Varying a minibinder against V-type proton ATPase subunit G

The target is V-type proton ATPase subunit G.

Target sequence: MKMASQSTGIQQLLVAEKRAAEKVAEARKRKAKRLKQAKEEAQAEVDAYRQEREKQYKEYEAKVLGSKGDTEAKIDQNTRLKIEEINRNVQKQREQCLQRLLSLVYDIKPEMHHNMKIL

Starting binder sequence: SEIKEAIAQVESLIRNVDMLIVLWRIRLKESGGKSQEAKDGIAANKGFKKELNEILAILKKLDAASN

In silico complex, binder last:
Amino acid sequence: MKMASQSTGIQQLLVAEKRAAEKVAEARKRKAKRLKQAKEEAQAEVDAYRQEREKQYKEYEAKVLGSKGDTEAKIDQNTRLKIEEINRNVQKQREQCLQRLLSLVYDIKPEMHHNMKIL
Amino acid sequence: SEIKEAIAQVESLIRNVDMLIVLWRIRLKESGGKSQEAKDGIAANKGFKKELNEILAILKKLDAASN
Repeated sequence: MKMASQSTGIQQLLVAEKRAAEKVAEARKRKAKRLKQAKEEAQAEVDAYRQEREKQYKEYEAKVLGSKGDTEAKIDQNTRLKIEEINRNVQKQREQCLQRLLSLVYDIKPEMHHNMKIL
Repeated sequence: SEIKEAIAQVESLIRNVDMLIVLWRIRLKESGGKSQEAKDGIAANKGFKKELNEILAILKKLDAASN
């Protein structure tokens, strides 16, 4: 008389395992959807930034071309000097940004200690 | 938060990299398309910008998920 009870218990266990697997799959699907939405929103922000940069590029280009009455040597010297200045700033910012990202993601502390010693 | 500060830092860096690309394009145009230094500068900074945009996208997702 316990054979039907044992079969029912096994079926209940199999149903519970299936329901648990389904809930895990649903949770993974919701996480994947949220991640996909976050990526799409991040891309929209990047696109808006690109549009603003294109506007700034057009304004800077018009200023340089509008001063074309100067000699080409003068324009070339100004552009080269600006590139050197910005490139130095980019290299410095790159190092600072890399150290911050490493600290955020990997919890690395020795680089922060070295930065604290600079007055 | 630290994530928001990292986002601002990356955005500032992207703005400077964009300015470098603009300046190299101006020099390339002034050279009649012949300056190898300008071509190299554009390519290098475009590659760097691509990496920064990928990092920015990840940071923004982490910020949104952290509530």

All the structures and binding outcomes here come from computational predictions, and none has been measured.

1. The first trial makes the binder mutation W24A, and the result is a poorer predicted binder than the starting design. In the binder's first helix, W24 rests against the target's I83. With alanine there, the model cannot place the binder reliably, so there are no new contacts to compare. A likely explanation is that the broad indole ring covers hydrophobic surface that a methyl group cannot reach. The starting design remains the template, meaning the best design so far, on which the next mutation is made.

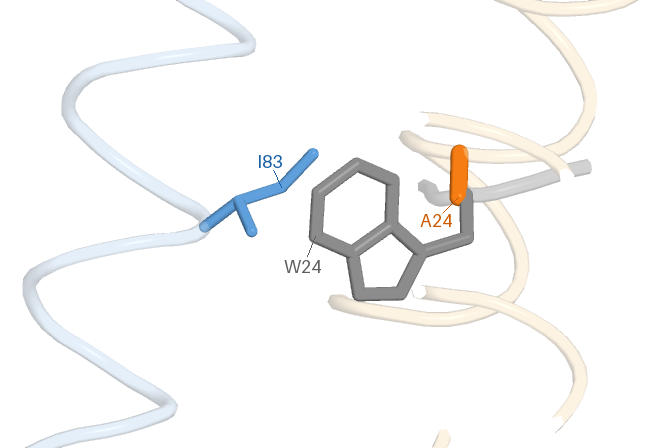
W24A is shown beside target I83, with the old side chain in gray, the new one in orange and the target residue in blue. In every panel, a dashed line is a polar contact in that particular model; only those that persist from model to model count as bonds in the text.

2. E2S, at the start of the first helix, ranks better than the template. Glutamate and serine both only graze the target's R100 and L104. The differences lie elsewhere: binder E5 and Q9 settle against target R100, and binder N16 meets target I86, while binder Q9 and F48 lose touch with target C97 and V90, respectively. A small shift in how the binder sits may be responsible, but the contacts at position 2 do not explain the gain. E2S is carried forward.

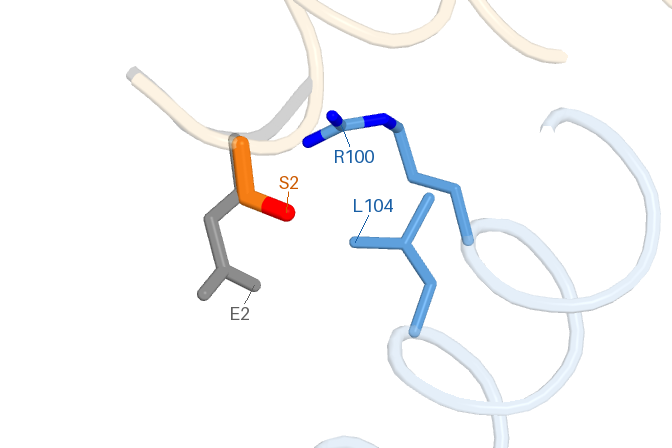
E2S is shown near target R100 and L104, with the old binder laid onto the new pose.

3. E30L, toward the far end of the first helix, outperforms the template in silico by a wide margin. Binder E30 sits close to the target's D76, putting like charges side by side. Leucine instead nestles against target L65, E72, I75 and D76. The mutation probably helps both by removing repulsion and by supplying a nonpolar surface that suits L65, I75 and the carbon portions of the acidic side chains. This trial cannot separate those effects. E30L joins E2S in the template.

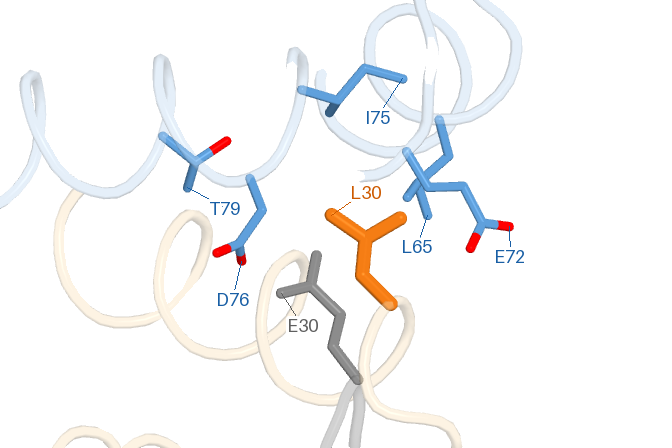
E30L is shown among target L65, E72, I75, D76 and T79.

4. R27M, one turn back along that helix, ranks about level with the template. Binder R27 forms a salt bridge with target D76 and lies along T79, R80 and I83, although this brings it near the positive charge of R80. Methionine makes uncharged contact with D76, T79 and R80, and binder E37 picks up a salt bridge to R80. The lost attraction may be balanced by the relief of repulsion and the new pairing. The template keeps R27.

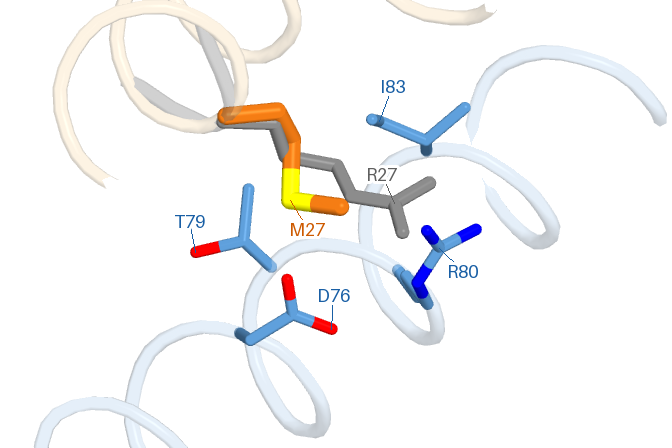
R27M is shown with target D76, T79, R80 and I83.

5. With Q9E in the first helix, predicted binding is essentially unchanged. Binder Q9 touches the target's C97 and R100 and forms a hydrogen bond with R100. Glutamate stays against R100 and makes a salt bridge with it, but no longer reaches C97. Pairing opposite charges need not pay off, since both groups must give up some of their interaction with water, and that may be the case here. Q9 stays.

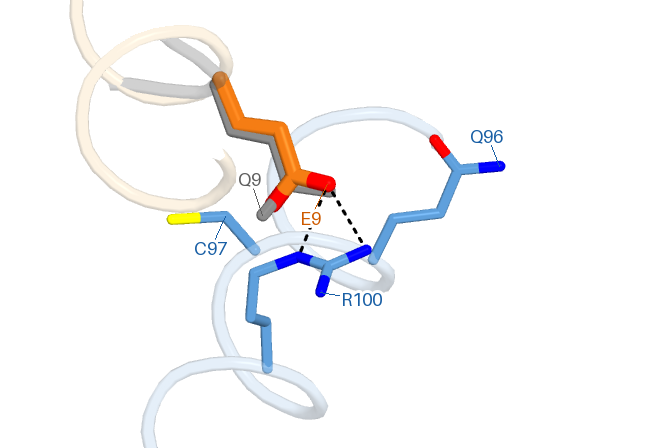
Q9E is shown beside target Q96, C97 and R100.

6. N16Y, in the middle of the first helix, brings neither a predicted gain nor a loss. Binder N16 lies against target I86 and V90 and forms a hydrogen bond with Q93. The tyrosine ring spreads over I86, N89, V90 and Q93 without that bond, and binder Q9 gains contact with target Q96. Wider coverage seems to be an even trade for the polar interaction, and the mutation is not kept.

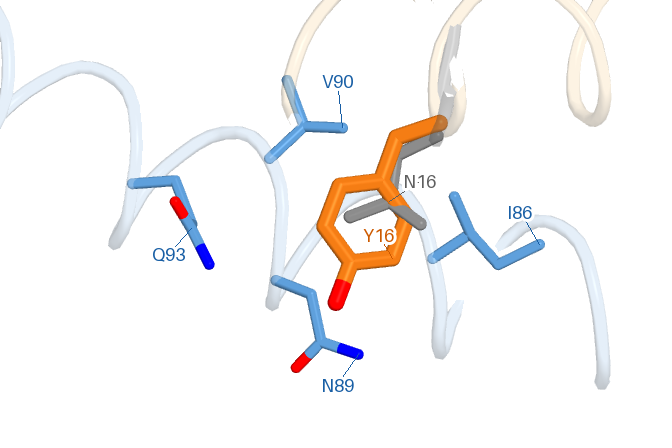
N16Y is shown with target I86, N89, V90 and Q93.

7. A44T, in the binder's second helix, performs much like the template in silico. Neither alanine nor threonine makes lasting contact with the target, so the added hydroxyl and methyl groups presumably have nothing to engage across the interface. The template retains A44.

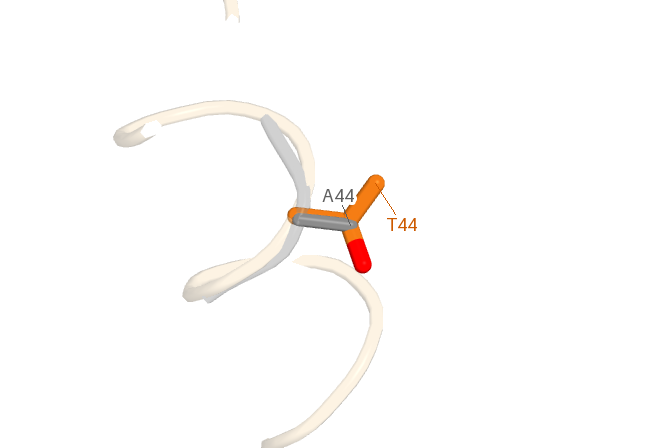
A44T is shown with no target residue close enough to be drawn.

8. Q9D leaves the ranking about where it is. Like glutamine, aspartate touches the target's C97 and R100, and it replaces the hydrogen bond to R100 with a salt bridge. Because the C97 contact survives this time, the result adds weight to the idea from Q9E that a negative charge here offers little over a neutral amide. The template is unchanged.

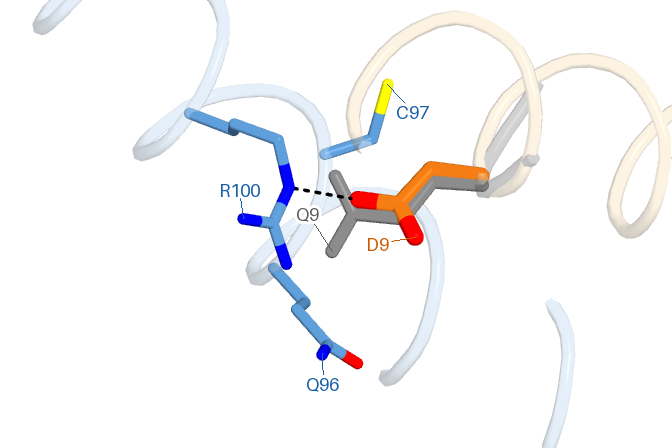
Q9D is shown next to target Q96, C97 and R100.

9. S12A, in the first helix, gives a comparable predicted binder. The hydroxyl of binder S12 forms a hydrogen bond with the target's Q93, whereas alanine only brushes that residue. Farther along, binder M19 gains contact with target Y60. The hydrogen bond may be worth little because water can satisfy the same groups, or the new contact may make up for it. S12 is retained.

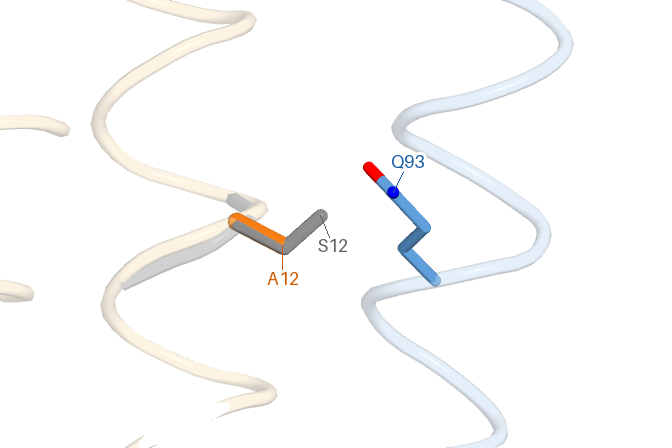
S12A is shown beside target Q93.

10. L59I, late in the second helix, has no clear effect on predicted binding. Both leucine and isoleucine lean on the target's L101, although binder I55 loses its own contact with L101 after the swap. The two side chains have the same size and differ in where they branch, and this hydrophobic spot appears to accept either shape. The template keeps L59.

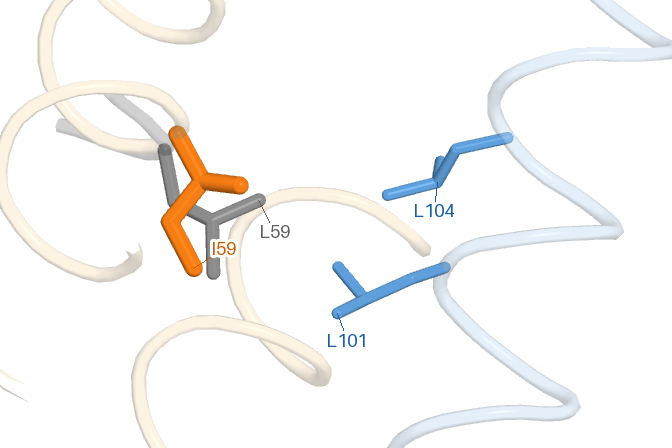
L59I is shown with target L101 and L104.

11. R15I, in the first helix, ranks alongside the template. Binder R15 only skims the target's Y57 in the template, and isoleucine has no consistent contact with the target at all. Little is given up and nothing is added, which fits a position at the fringe of the interface. The mutation is set aside.

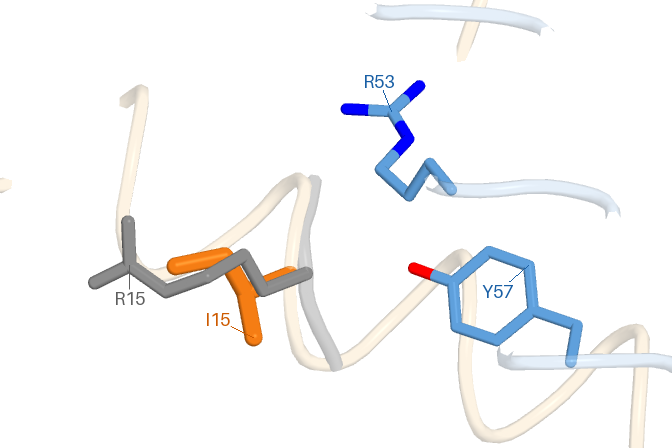
R15I is shown near target R53 and Y57.

12. F48E, in the second helix, is predicted neither to strengthen nor to weaken binding. The ring of binder F48 lies against the target's R94, while glutamate forms a salt bridge with the same residue. Arginine offers both a surface to rest on and a charge to pair with, and here the two ways of meeting it seem to be worth about the same. F48 stays.

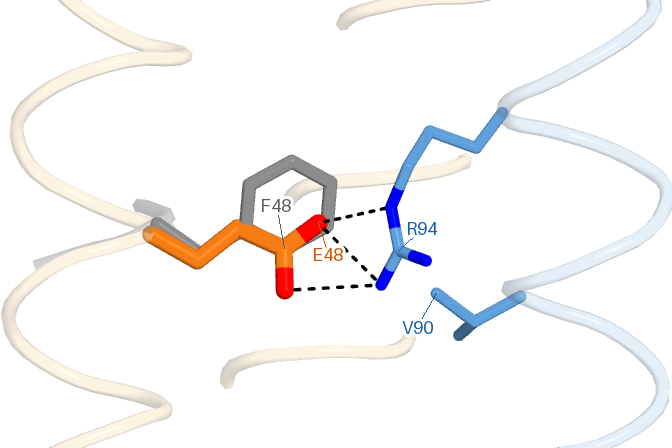
F48E is shown with target V90 and R94.

13. F48W roughly matches the template in silico. Tryptophan preserves the contact that phenylalanine makes with target R94 and extends to V90. The larger ring earns no clear advantage, and together with F48E this suggests that position 48 tolerates quite different chemistry. The template again keeps phenylalanine.

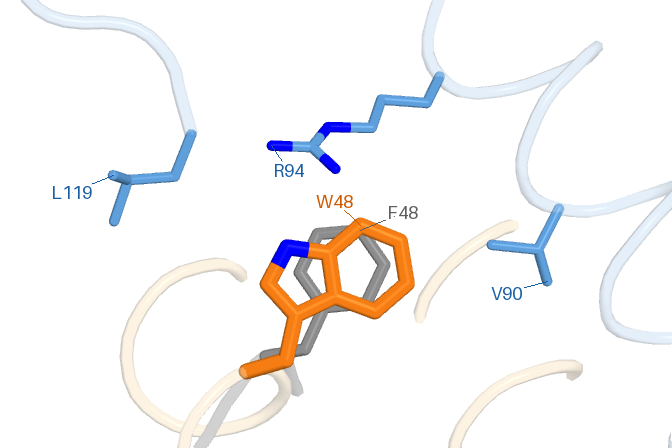
F48W is shown among target V90, R94 and L119.

14. With R15H, the ranking hardly moves. Where arginine only skims the target's Y57, histidine sits against it and forms a hydrogen bond. Binder M19 also gains target Y60, but binder N16, M19 and I26 lose their contacts with target V90, I86 and Y60, respectively. A closer fit at one spot may be offset by a looser fit along the rest of the helix. R15 remains.

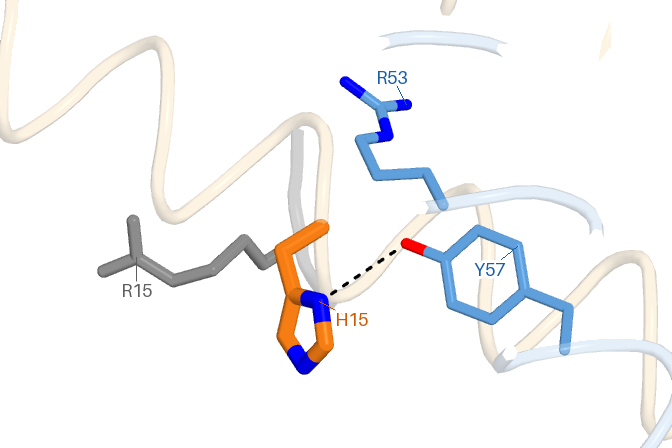
R15H is shown beside target R53 and Y57.

15. Q9L is about as good a predicted binder as the template. Leucine rests against the target's Q96 and R100, giving up glutamine's hydrogen bond to R100 and its contact with C97. Elsewhere, binder A6 parts from target R100 and binder M19 meets target Y60. Amide, acidic and nonpolar side chains all rank alike at position 9, so a polar bond from here to R100 appears dispensable. Q9 is kept.

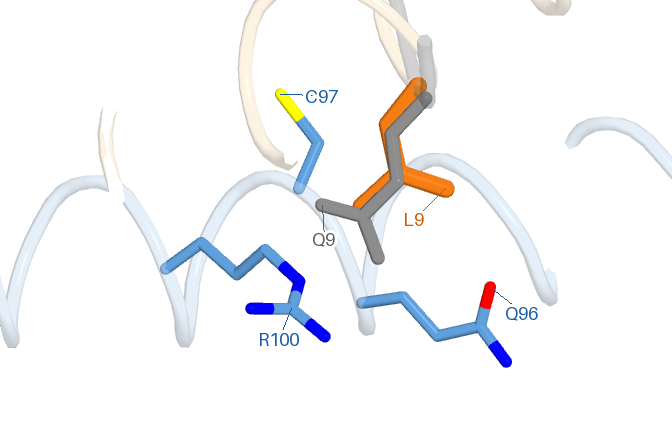
Q9L is shown with target Q96, C97 and R100.

16. K29A, near the end of the first helix, is predicted to strengthen binding. Binder K29 lies against the target's E61 and L65 and forms a salt bridge with E61. Alanine keeps only the L65 contact. In addition, binder V22 and I26 lose touch with target Y60, and I26 also leaves target L65. These losses do not explain the gain. One possibility is that alanine, which favors helices, steadies this stretch and avoids the cost of pinning down a flexible lysine. K29A enters the template.

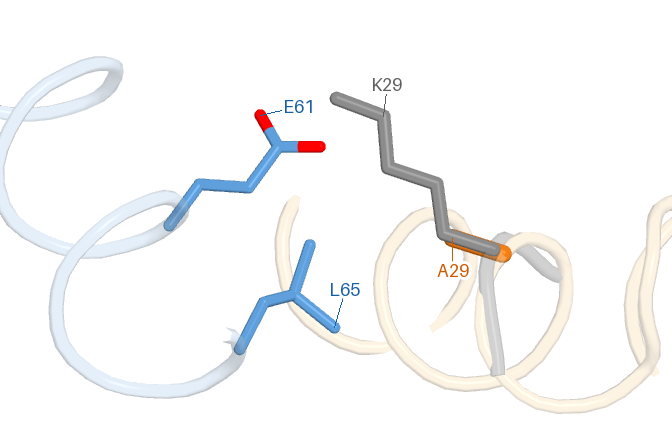
K29A is shown next to target E61 and L65.

17. S2E, which restores the starting residue, ranks about the same as the template. Serine only grazes the target's R100 and L104, while glutamate now forms a salt bridge with R100, and binder M19 loses contact with target Y57. The advantage of serine in trial 2 is therefore not evident once L30 and A29 are present, suggesting that it depends on the rest of the binder and how it sits. The template keeps S2.

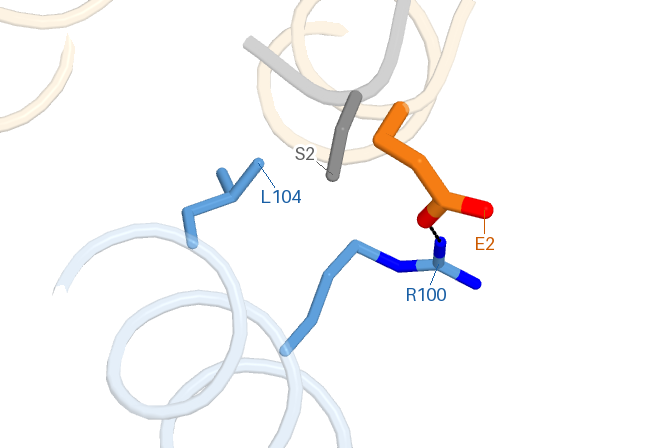
S2E is shown near target R100 and L104.

18. A38P, early in the second helix, makes no appreciable difference to predicted binding. Neither residue has a persistent contact with the target, though binder M19 loses touch with target Y57. Proline usually disrupts a helix but is more easily accommodated near its beginning, which may be why it is tolerated here. The mutation is not carried forward.

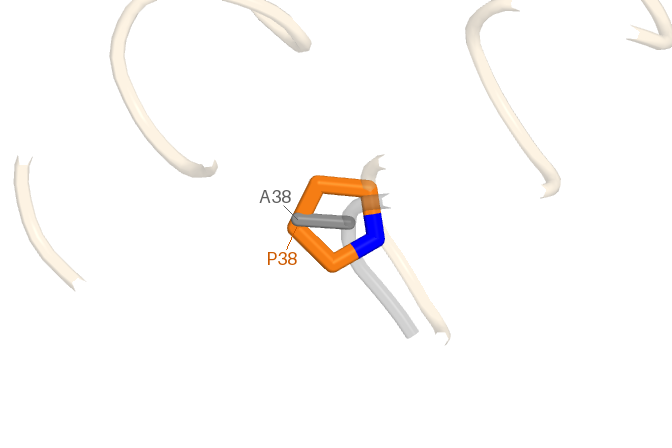
A38P is shown without target residues, as none lies near enough to draw.

The best design overall is the template left by trial 16, which carries E2S, K29A and E30L. It ranks far better than the starting design, and its interface is predicted with confidence.

Final binder sequence: SSIKEAIAQVESLIRNVDMLIVLWRIRLALSGGKSQEAKDGIAANKGFKKELNEILAILKKLDAASN

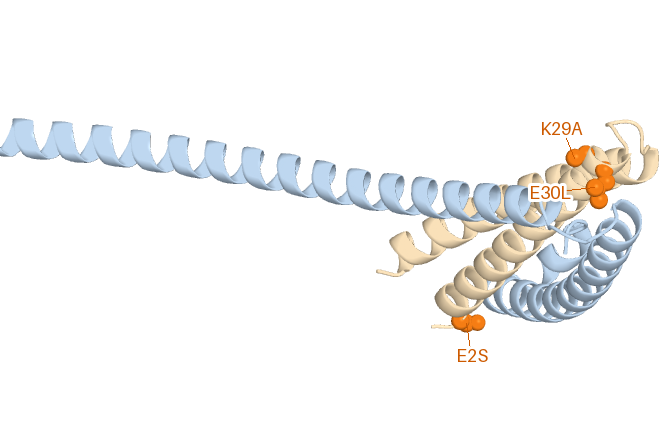
The whole final complex is shown with the target in pale blue, the binder in pale orange and the side chains that differ from the start as orange spheres.

Against this target, the predictions favor a long helix with a largely nonpolar face. Binder L13, M19, L20, L23 and W24 follow the target's helical surface through I83, I86, V90 and C97, while binder V22 and I26 meet target Y57 and V64, respectively. Of these binder positions only 24 is varied, and tryptophan is preferred there over alanine. The roles of the others rest on modelled contacts alone. The largest predicted gain comes from leucine at position 30, against target L65, E72, I75 and D76, and next door at position 29 a small alanine is favored over lysine.

Around that core, binder E5, D18 and R27 form modelled salt bridges with target R100, R53 and D76, respectively, although methionine serves about as well at position 27. Binder positions 9, 12, 15, 16 and 48 accept every alternative tried, and position 59 takes leucine or isoleucine against target L101. Serine at position 2 helps in one setting and ties with glutamate in another.

The predictions argue against cutting binder W24 down to alanine and against placing glutamate at position 30, beside target D76. They also give little reason to add salt bridges or larger rings at the tolerant positions. What they favor is a bulky side chain over target I83 and an uncharged, nonpolar end of the helix against target L65 and I75.